Student: The target is a Verruc_Plancto-restricted protein from a Planctomycetota bacterium. Its site mixes leucines and acidic side chains on helices with arginines in loops. How can one antibody Fv satisfy both charges and the greasy surface too?

The target: MNDALEERLGTLCRRDPRYTRNAYTFVLEALDRTIQRLEAARTTSRHVGGKELLAGIRDFGRERFGPMAKEVFNHWGVLATEDFGQIVFNMISIGLLQRRPQDSIQDFADGYDFERVFERDYRVRVPWEELKS

The starting design: VH: DVQLQESGPSLVKPSQTLSLTCSVTGDGDTFLEQSWIRKFPGNRLEYMGYVRFSGSTNYNPSLKSRISITRDTSKNQYYLDLNSVTTEDTATYYCANDIISYWGQGTLVTVSA VL: DIVLTQSPATLSVTPGNSVSLSCRASQSIKQSLHWYQQKSHESPRLLIKFANQLVSGIPSRFSGSGSGTDFTLSINSVETEDFGMYFCQQDEGAPLTFGGGTKLEIK

The predicted pose of the binder on its target:
């Protein structure tokens, strides 16, 4: 992350105080991993839509924070998948990301529930690893 | 305004490595992705590859792993290495930003014995 | 690779007349088609992004249309500063590719 990018993220946080710098960097890292996954899957499209990004955010959030992901996101000001949509469109508004004609913030509406995907699913997997109990 | 400038040798011998530097200066010099593009004699453009802010790279398969794109974020510089060049690699080389809206001036590299 | 075919290779026009430049993709690229201008001894300049979005600072006589495989750049009332090379570029599929170019020259 270079100094110029950090300054642009600071501008975003000043313009919209709902979200911390960490929320933006997390989304950028999740986007980068989603792009790599789509390219490895040899799809014809390298553009990431909102649904693909939300799936990437879920997977990266699980990997990085495990059952704490919801609490971490809440600390960043992110309460629902719609907030990730707002973060993306904030970045579009200053030219950090490009908007295709079909991209809509509504693609982030009704994504998934943080408690369900990070806490319910984690509890199921951790007890399933009984050899570590 | 963002300014990109390529630098490096203008003449390289066959079988050597072509090494170029892209220096980025100016307002709005934030890049999520830095690309290299070359223009052959006859006006054919070829996208060579990119490096992202995370360090991730993607290269045109036509370059057959001869290519390496790296970065030094402390210097705001990006580097192209193209190994084992031939006369077919003679071209004008450009660096460009992540939306390919800002291009460097271009530097002509001739590969000749 | 996705091949972009530009036609014609050369287009001669008298200033004041209007022209259209064609770019055809070998497969659907949706609207992920961008247009560049390159004048002699200059770097390429982005004119149109995503088929029809005029870039800030580009004169309104430039416009773009199309989706899927067939795309058009239109220049209404060509001016003397418009002469040069025009390239299309797609970023729907990897690797990114460019068309062969159309040279716009004075008649």
């Amino acid at each position: 992350m270079n100094d110029a990018l950090e300054e642009r993220l600071g501008t975003l946080c000043r313009r919209d105080p709902r979200y911390t710098r960490n929320a933006y960097t997390f989304v950028l890292e999740a986007l980068d991993r989603t792009i790599q996954r789509l390219e490895a899957a040899r799809t014809t499209s390298r553009h990431v839509g909102g649904k693909e990004l939300l799936a990437g955010i879920r997977d990266f959030g699980r990997e990085r924070f495990g059952p704490m992901a919801k609490e971490v996101f809440n600390h960043w000001g992110v309460l629902a998948t719609e907030d990730f949509g707002q973060i993306v469109f904030n970045m579009i508004s200053i030219g950090l990301l490009q908007r295709r004609p079909q991209d809509s913030i509504q693609d982030f509406a009704d994504g998934y529930d943080f408690e369900r995907v990070f806490e319910r699913d984690y509890r199921v997997r951790v007890p399933w690893e009984e050899l570590k109990s | 305004d963002v300014q990109l400038q390529e630098s490096g040798p203008s003449l390289v011998k066959p079988s050597q490595t072509l090494s170029l530097t892209c220096s980025v200066t100016g307002d709005g010099d934030t890049f999520l992705e830095q690309s290299w593009i070359r223009k052959f004699p006859g006006n054919r453009l070829e996208y060579m590859g990119y490096v992202r802010f995370s360090g991730s790279t993607n290269y045109n398969p036509s370059l057959k792993s001869r290519i390496s794109i790296t970065r030094d974020t402390s210097k705001n510089q990006y580097y192209l290495d193209l190994n084992s060049v031939t006369t077919e690699d003679t071209a004008t080389y450009y660096c460009a930003n992540d939306i390919i809206s800002y291009w460097g001036q271009g530097t002509l590299v001739t590969v000749s014995a | 690779d996705i091949v972009l075919t530009q036609s014609p290779a050369t287009l001669s026009v008298t200033p004041g007349n209007s022209v259209s430049l064609s770019c055809r993709a070998s497969q659907s690229i949706k609207q992920s088609l961008h247009w560049y201008q390159q004048k002699s001894h200059e770097s390429p300049r982005l004119l149109i992004k995503f088929a029809n979005q005029l870039v800030s600072g580009i004169p309104s006589r430039f416009s773009g249309s199309g989706s899927g495989t067939d795309f058009t750049l239109s220049i209404n009332s060509v001016e003397t500063e418009d002469f040069g090379m025009y390239f299309c570029q797609q970023d729907e599929g990897a690797p990114l590719t460019f068309g062969g170019g159309t040279k716009l020259e004075i008649k």

Tutor: Every structure and binding outcome here is computed, not measured. Numbering runs sequentially along each chain, and binder residues are marked heavy or light.

Student: Which way do heavy L32->P, heavy I99->Y and light E92->G push binding?

Tutor: Predicted binding stays about level, so the starting design stays. Heavy P32 gives up packing against target L5, L28 and L96, and light G92 loses hydrogen bonds to target S45 and R46. Heavy Y99 keeps target Q98 and adds R46, which may compensate.

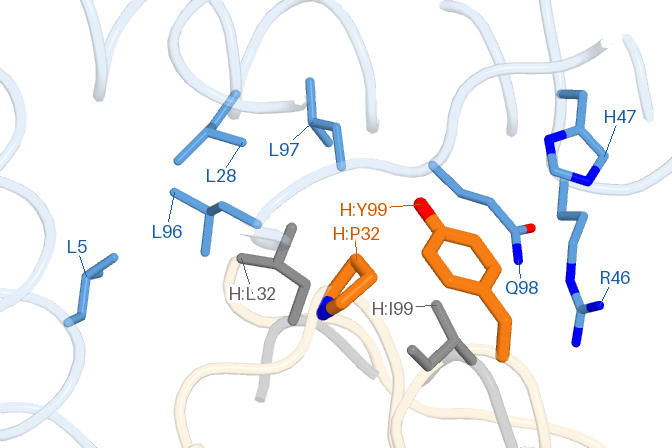
Heavy I99->Y and L32->P near target L28, R46, L96 and Q98, with old side chains gray, new ones orange and target residues blue. In every panel, a dashed line is a polar contact in that particular model; the text goes by what most predictions agree on, which may be fewer bonds.

Student: How does heavy L32->T alone compare with the best design so far?

Tutor: It is predicted to underperform and is dropped. Leucine lies against target L5, L28 and L96, whereas threonine only grazes L96. It is probably too short and polar for this patch, though proline loses the same contacts in a mutant that holds level.

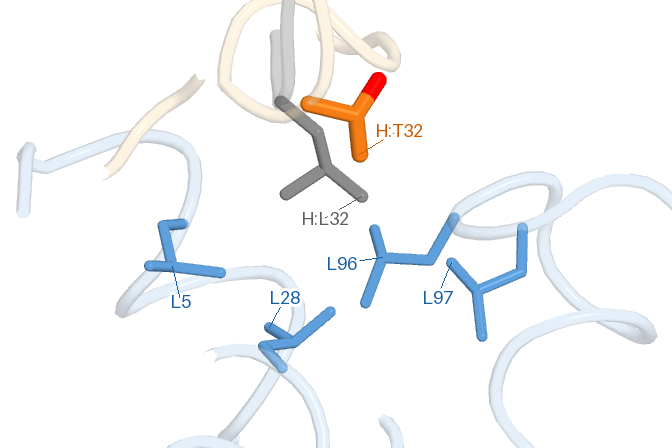
Heavy L32->T beside target L5, L28, L96 and L97.

Student: Can I order heavy D98->F with light F50->Y and L96->Q without losing binding?

Tutor: Binding is expected to hold steady, though these are not carried forward. Heavy F98 reaches target Q98, and light Y50 adds target R99 to R100 and P101, while light Q96 nearly lets go of target R46. Gains and losses may cancel.

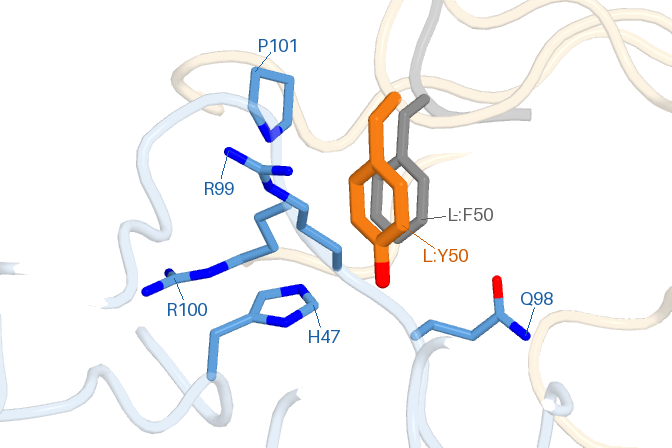
Light F50->Y beside target R99, R100 and P101.

Student: Is the light A94->F mutant going to bind worse?

Tutor: No, it is predicted to bind better and becomes the best design so far. Alanine has no lasting contact, but the ring in CDR-L3 reaches target E39, probably covering the glutamate's nonpolar stem. Heavy F53 also gains target E29, while heavy S56 loses its hydrogen bond to target Q36.

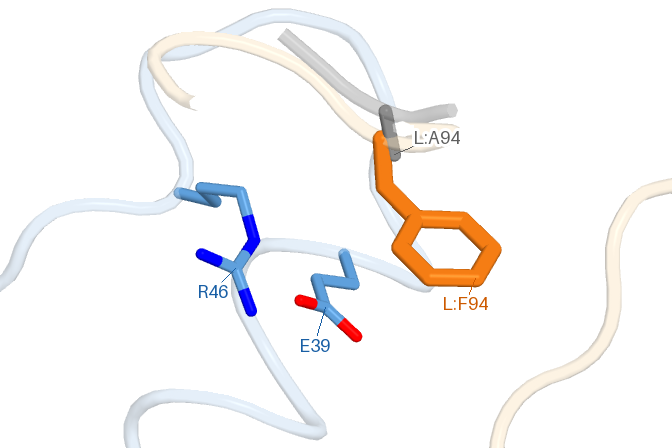
Light A94->F with target E39 and R46.

Student: Is binding enhanced by heavy F31->S, I99->T and I100->P?

Tutor: Yes, modelled binding improves, and all three are kept. The contacts do not explain it: none of the new residues steadily touches the target, and heavy position 99 loses target Q98. Heavy F53 does gain target T25, so the effect may be indirect.

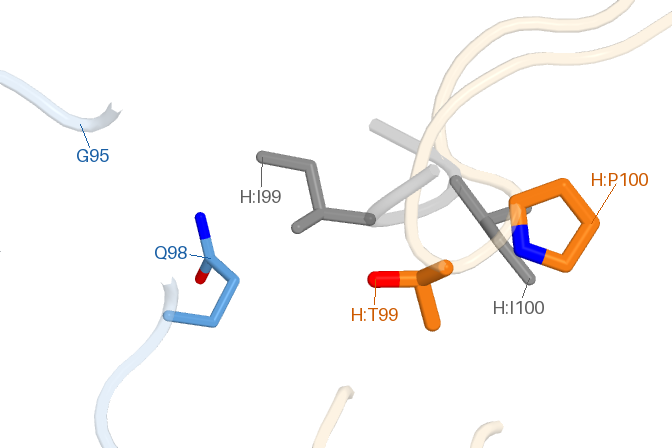
Heavy I99->T and I100->P near target G95 and Q98.

Student: Briefly, what is the expected effect of heavy G28->L, heavy E33->M and light D91->E?

Tutor: Binding is expected to fall sharply, so none is kept. Heavy M33 still touches target R46 but cannot form the glutamate's salt bridge. Light E91 bridges to that arginine instead, giving up hydrogen bonds to target H47, and this may be a poor exchange. Heavy L28 only brushes target R8.

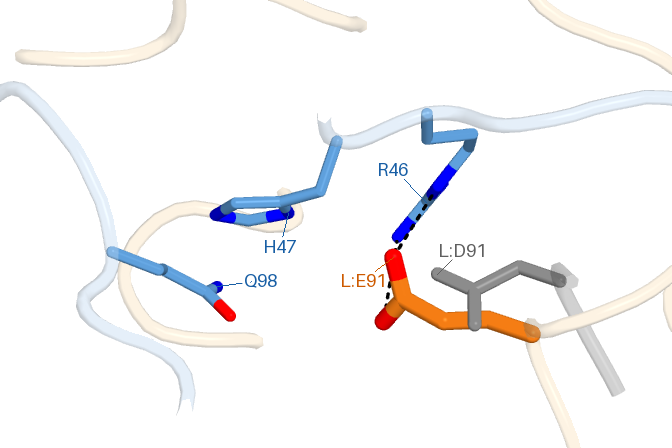
Light D91->E with target R46, H47 and Q98.

Student: In which direction do heavy L32->N, R52->Y and T57->I move binding?

Tutor: Steeply downward in the prediction, and they are discarded. The mutant cannot be placed reliably, so its contacts are unknown. Beforehand, heavy L32 meets target L28 and L97, heavy R52 forms a salt bridge with target D32, and heavy T57's backbone bonds to target Q36. Losing both hydrophobic packing and a charge pair is a plausible cause.

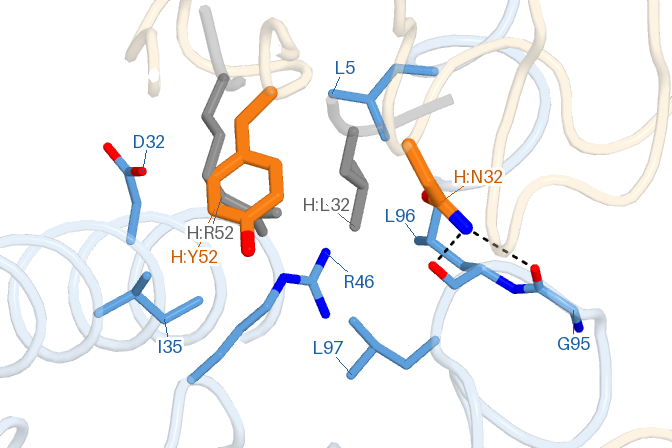
Heavy R52->Y and L32->N with target D32, I35, L96 and L97.

Student: How do heavy Y50->K, heavy N58->L and light F50->R measure up?

Tutor: They are predicted to fall far short and are left behind. Again the binding geometry is uncertain. Heavy Y50 and N58 both hydrogen-bond to target E39, which a leucine side chain cannot do. Light F50 rests on target R100, where another arginine might be repelled.

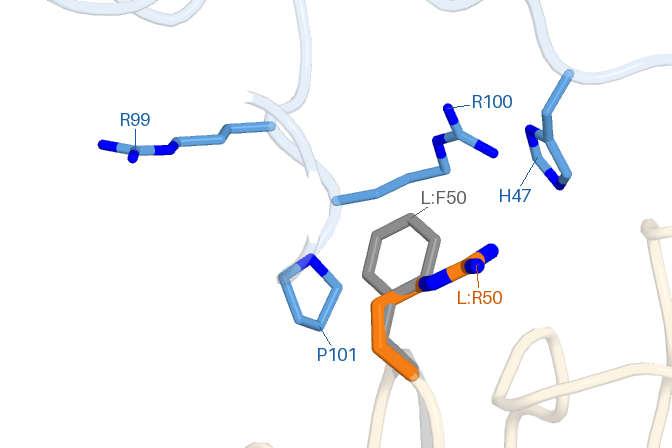
Light F50->R, laid onto the earlier design's pose, near target R99, R100 and P101.

Student: Can I safely order heavy L32->A with light F50->N and F94->I?

Tutor: No, predicted binding drops greatly, and the best design so far stands. No trustworthy pose emerges. The mutations shrink side chains that cover target L28 and L97, R100, and E39 respectively, so lost packing is a reasonable guess.

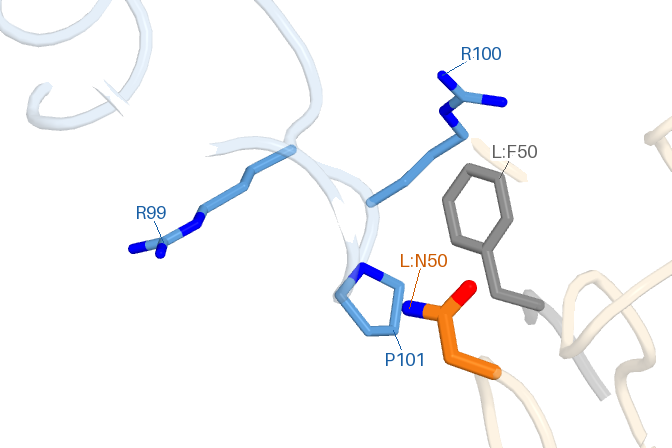
Light F50->N near target R99, R100 and P101.

Student: Will heavy T30->Q, heavy Y50->K and light K49->E make binding worse?

Tutor: Yes, far worse in the model, so they are dropped despite new polar contacts. Heavy Q30 hydrogen-bonds to target R8 but leaves A4 and L96, and light E49 bonds to target Q98. Heavy K50 trades tyrosine's packing and hydrogen bond with target E39 for a salt bridge, but sits near target R46, where repulsion may undo any benefit.

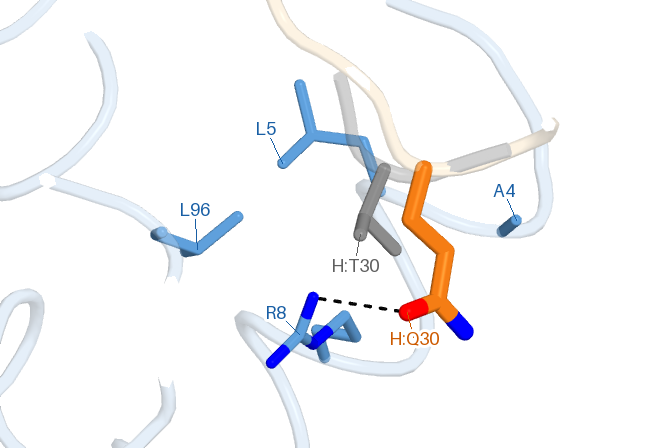
Heavy T30->Q among target A4, L5, R8 and L96.

Student: Does heavy L32->F with light S32->G and F94->L enhance binding?

Tutor: No, computed binding is greatly diminished, and nothing carries over. Heavy F32 touches more than leucine does, adding target L31, D32 and I35, and light L94 keeps target E39 while adding R46. However, light G32 loses a hydrogen bond to target H47, and heavy Y50 stops packing against target E39. The bulkier heavy F32 may displace its neighbors, but its effect is not isolated.

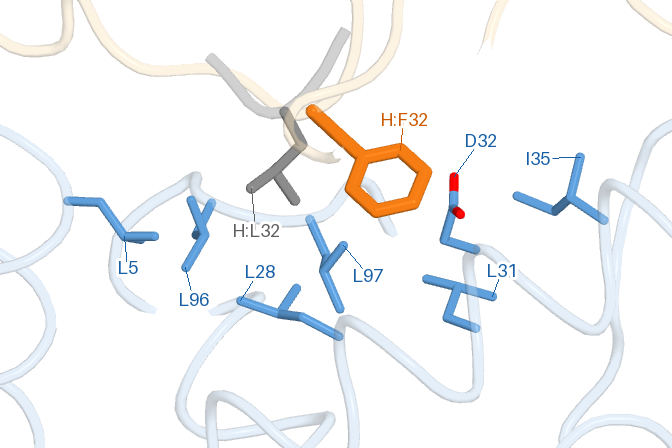
Heavy L32->F among target L28, L31, D32, I35 and L97.

Student: What should I expect from heavy N58->P with light F94->M and L96->I?

Tutor: Much weaker predicted binding, so they are set aside. Heavy P58 loses the hydrogen bond to target E39, and neither light M94 nor heavy Y50 packs against it. Light I96 retains target R46, which makes the uncovered glutamate the likelier cause.

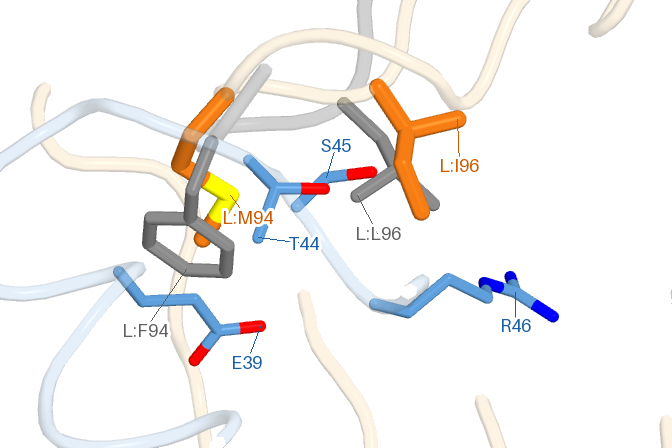
Light F94->M and L96->I near target E39, S45 and R46.

Student: Where do heavy G28->P, D29->N and Y50->N push binding?

Tutor: Far downward, by prediction, and they are not kept. Heavy N50 loses target E39, presumably lacking tyrosine's reach. In CDR-H1, heavy N29 loses the backbone hydrogen bond to target N2, and heavy P28 merely skims target R8.

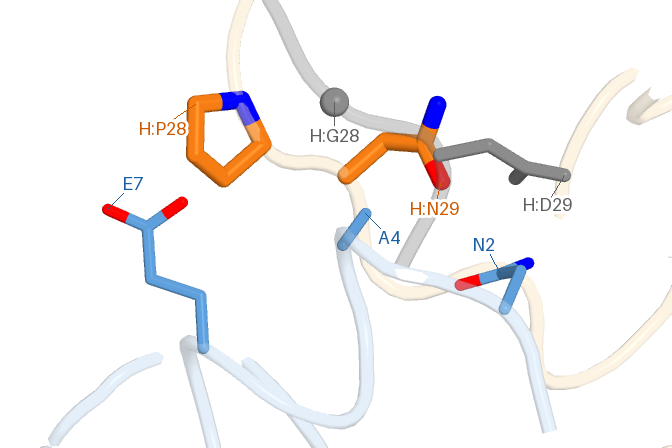
Heavy D29->N and G28->P near target N2, A4 and E7.

Student: How do heavy D29->I, heavy S101->R and light G93->Y compare with the best design so far?

Tutor: The mutant is predicted to outperform it and takes its place. Where glycine hardly touches, light Y93 lies along target T43, T44 and S45. Heavy I29 keeps the backbone bond to target N2 and adds packing against A4, while heavy R101 has no steady contact. Extra covered surface probably helps, though no single mutation can take the credit.

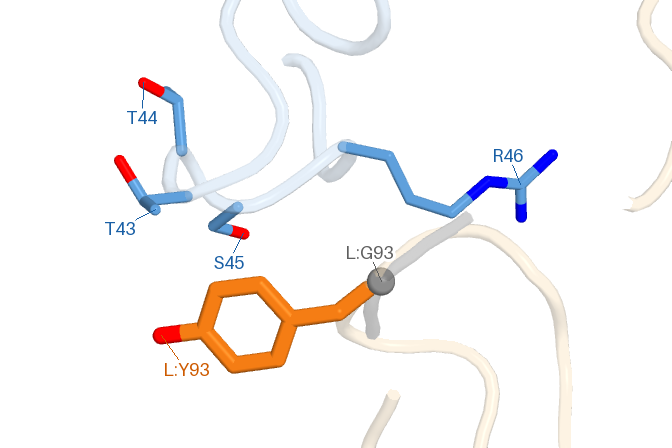
Light G93->Y beside target T43, T44, S45 and R46.

Student: Could I order heavy E33->Q, heavy Y50->E and light F94->V without worry?

Tutor: No, a large drop is predicted, and they are discarded. Neutral heavy Q33 loses the salt bridge to target R46. Heavy E50 takes it over but abandons target E39, while light V94 touches both. Moving the charge pair apparently fails to repay what is lost.

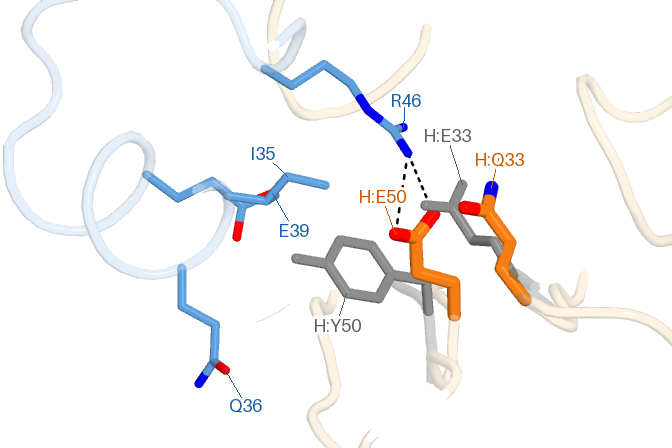
Heavy Y50->E and E33->Q with target I35, Q36, E39 and R46.

Student: Is heavy F53->L going to bind worse?

Tutor: Yes, it is predicted to, so phenylalanine stays. This CDR-H2 ring spans target M1, L5, T25, L28 and E29, whereas leucine keeps only L5, and the backbone bond to target D32 goes too. The surface seems to need breadth as well as hydrophobicity.

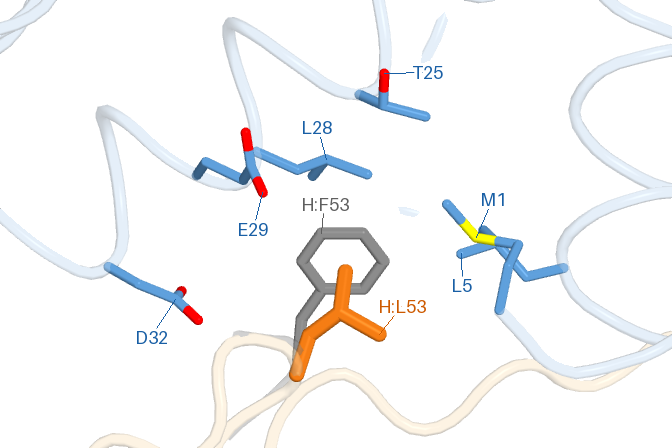
Heavy F53->L among target M1, L5, T25, L28, E29 and D32.

Student: Which design is best overall?

Tutor: The one carrying heavy D29->I, F31->S, I99->T, I100->P and S101->R with light G93->Y and A94->F. It is predicted to bind far better than the start, with a confidently modelled interface.

Its sequence: VH: DVQLQESGPSLVKPSQTLSLTCSVTGDGITSLEQSWIRKFPGNRLEYMGYVRFSGSTNYNPSLKSRISITRDTSKNQYYLDLNSVTTEDTATYYCANDTPRYWGQGTLVTVSA VL: DIVLTQSPATLSVTPGNSVSLSCRASQSIKQSLHWYQQKSHESPRLLIKFANQLVSGIPSRFSGSGSGTDFTLSINSVETEDFGMYFCQQDEYFPLTFGGGTKLEIK

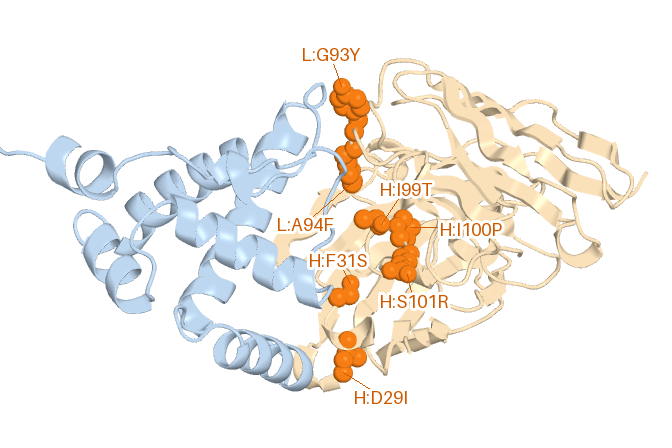
The final complex, with the target pale blue, the binder pale orange and side chains that differ from the start as orange spheres.

Student: So what does this target want from a binder?

Tutor: The predictions favor leucine at heavy 32 and a broad aromatic ring at heavy 53 against the target's leucines, plus phenylalanine at light 94 against target E39. Single mutations support those three.

Combined mutations suggest the rest, less firmly. Keep heavy E33 paired with target R46, heavy R52 with target D32, and heavy Y50 and N58 hydrogen-bonded to target E39. Aromatic rings at light 50 and 93 suit the target's loops, and isoleucine at heavy 29 suits target A4.

The predictions disfavor shrinking the main packing residues, stripping target E39 of its partners, relocating the salt bridge to target R46, or putting a positive charge beside that arginine.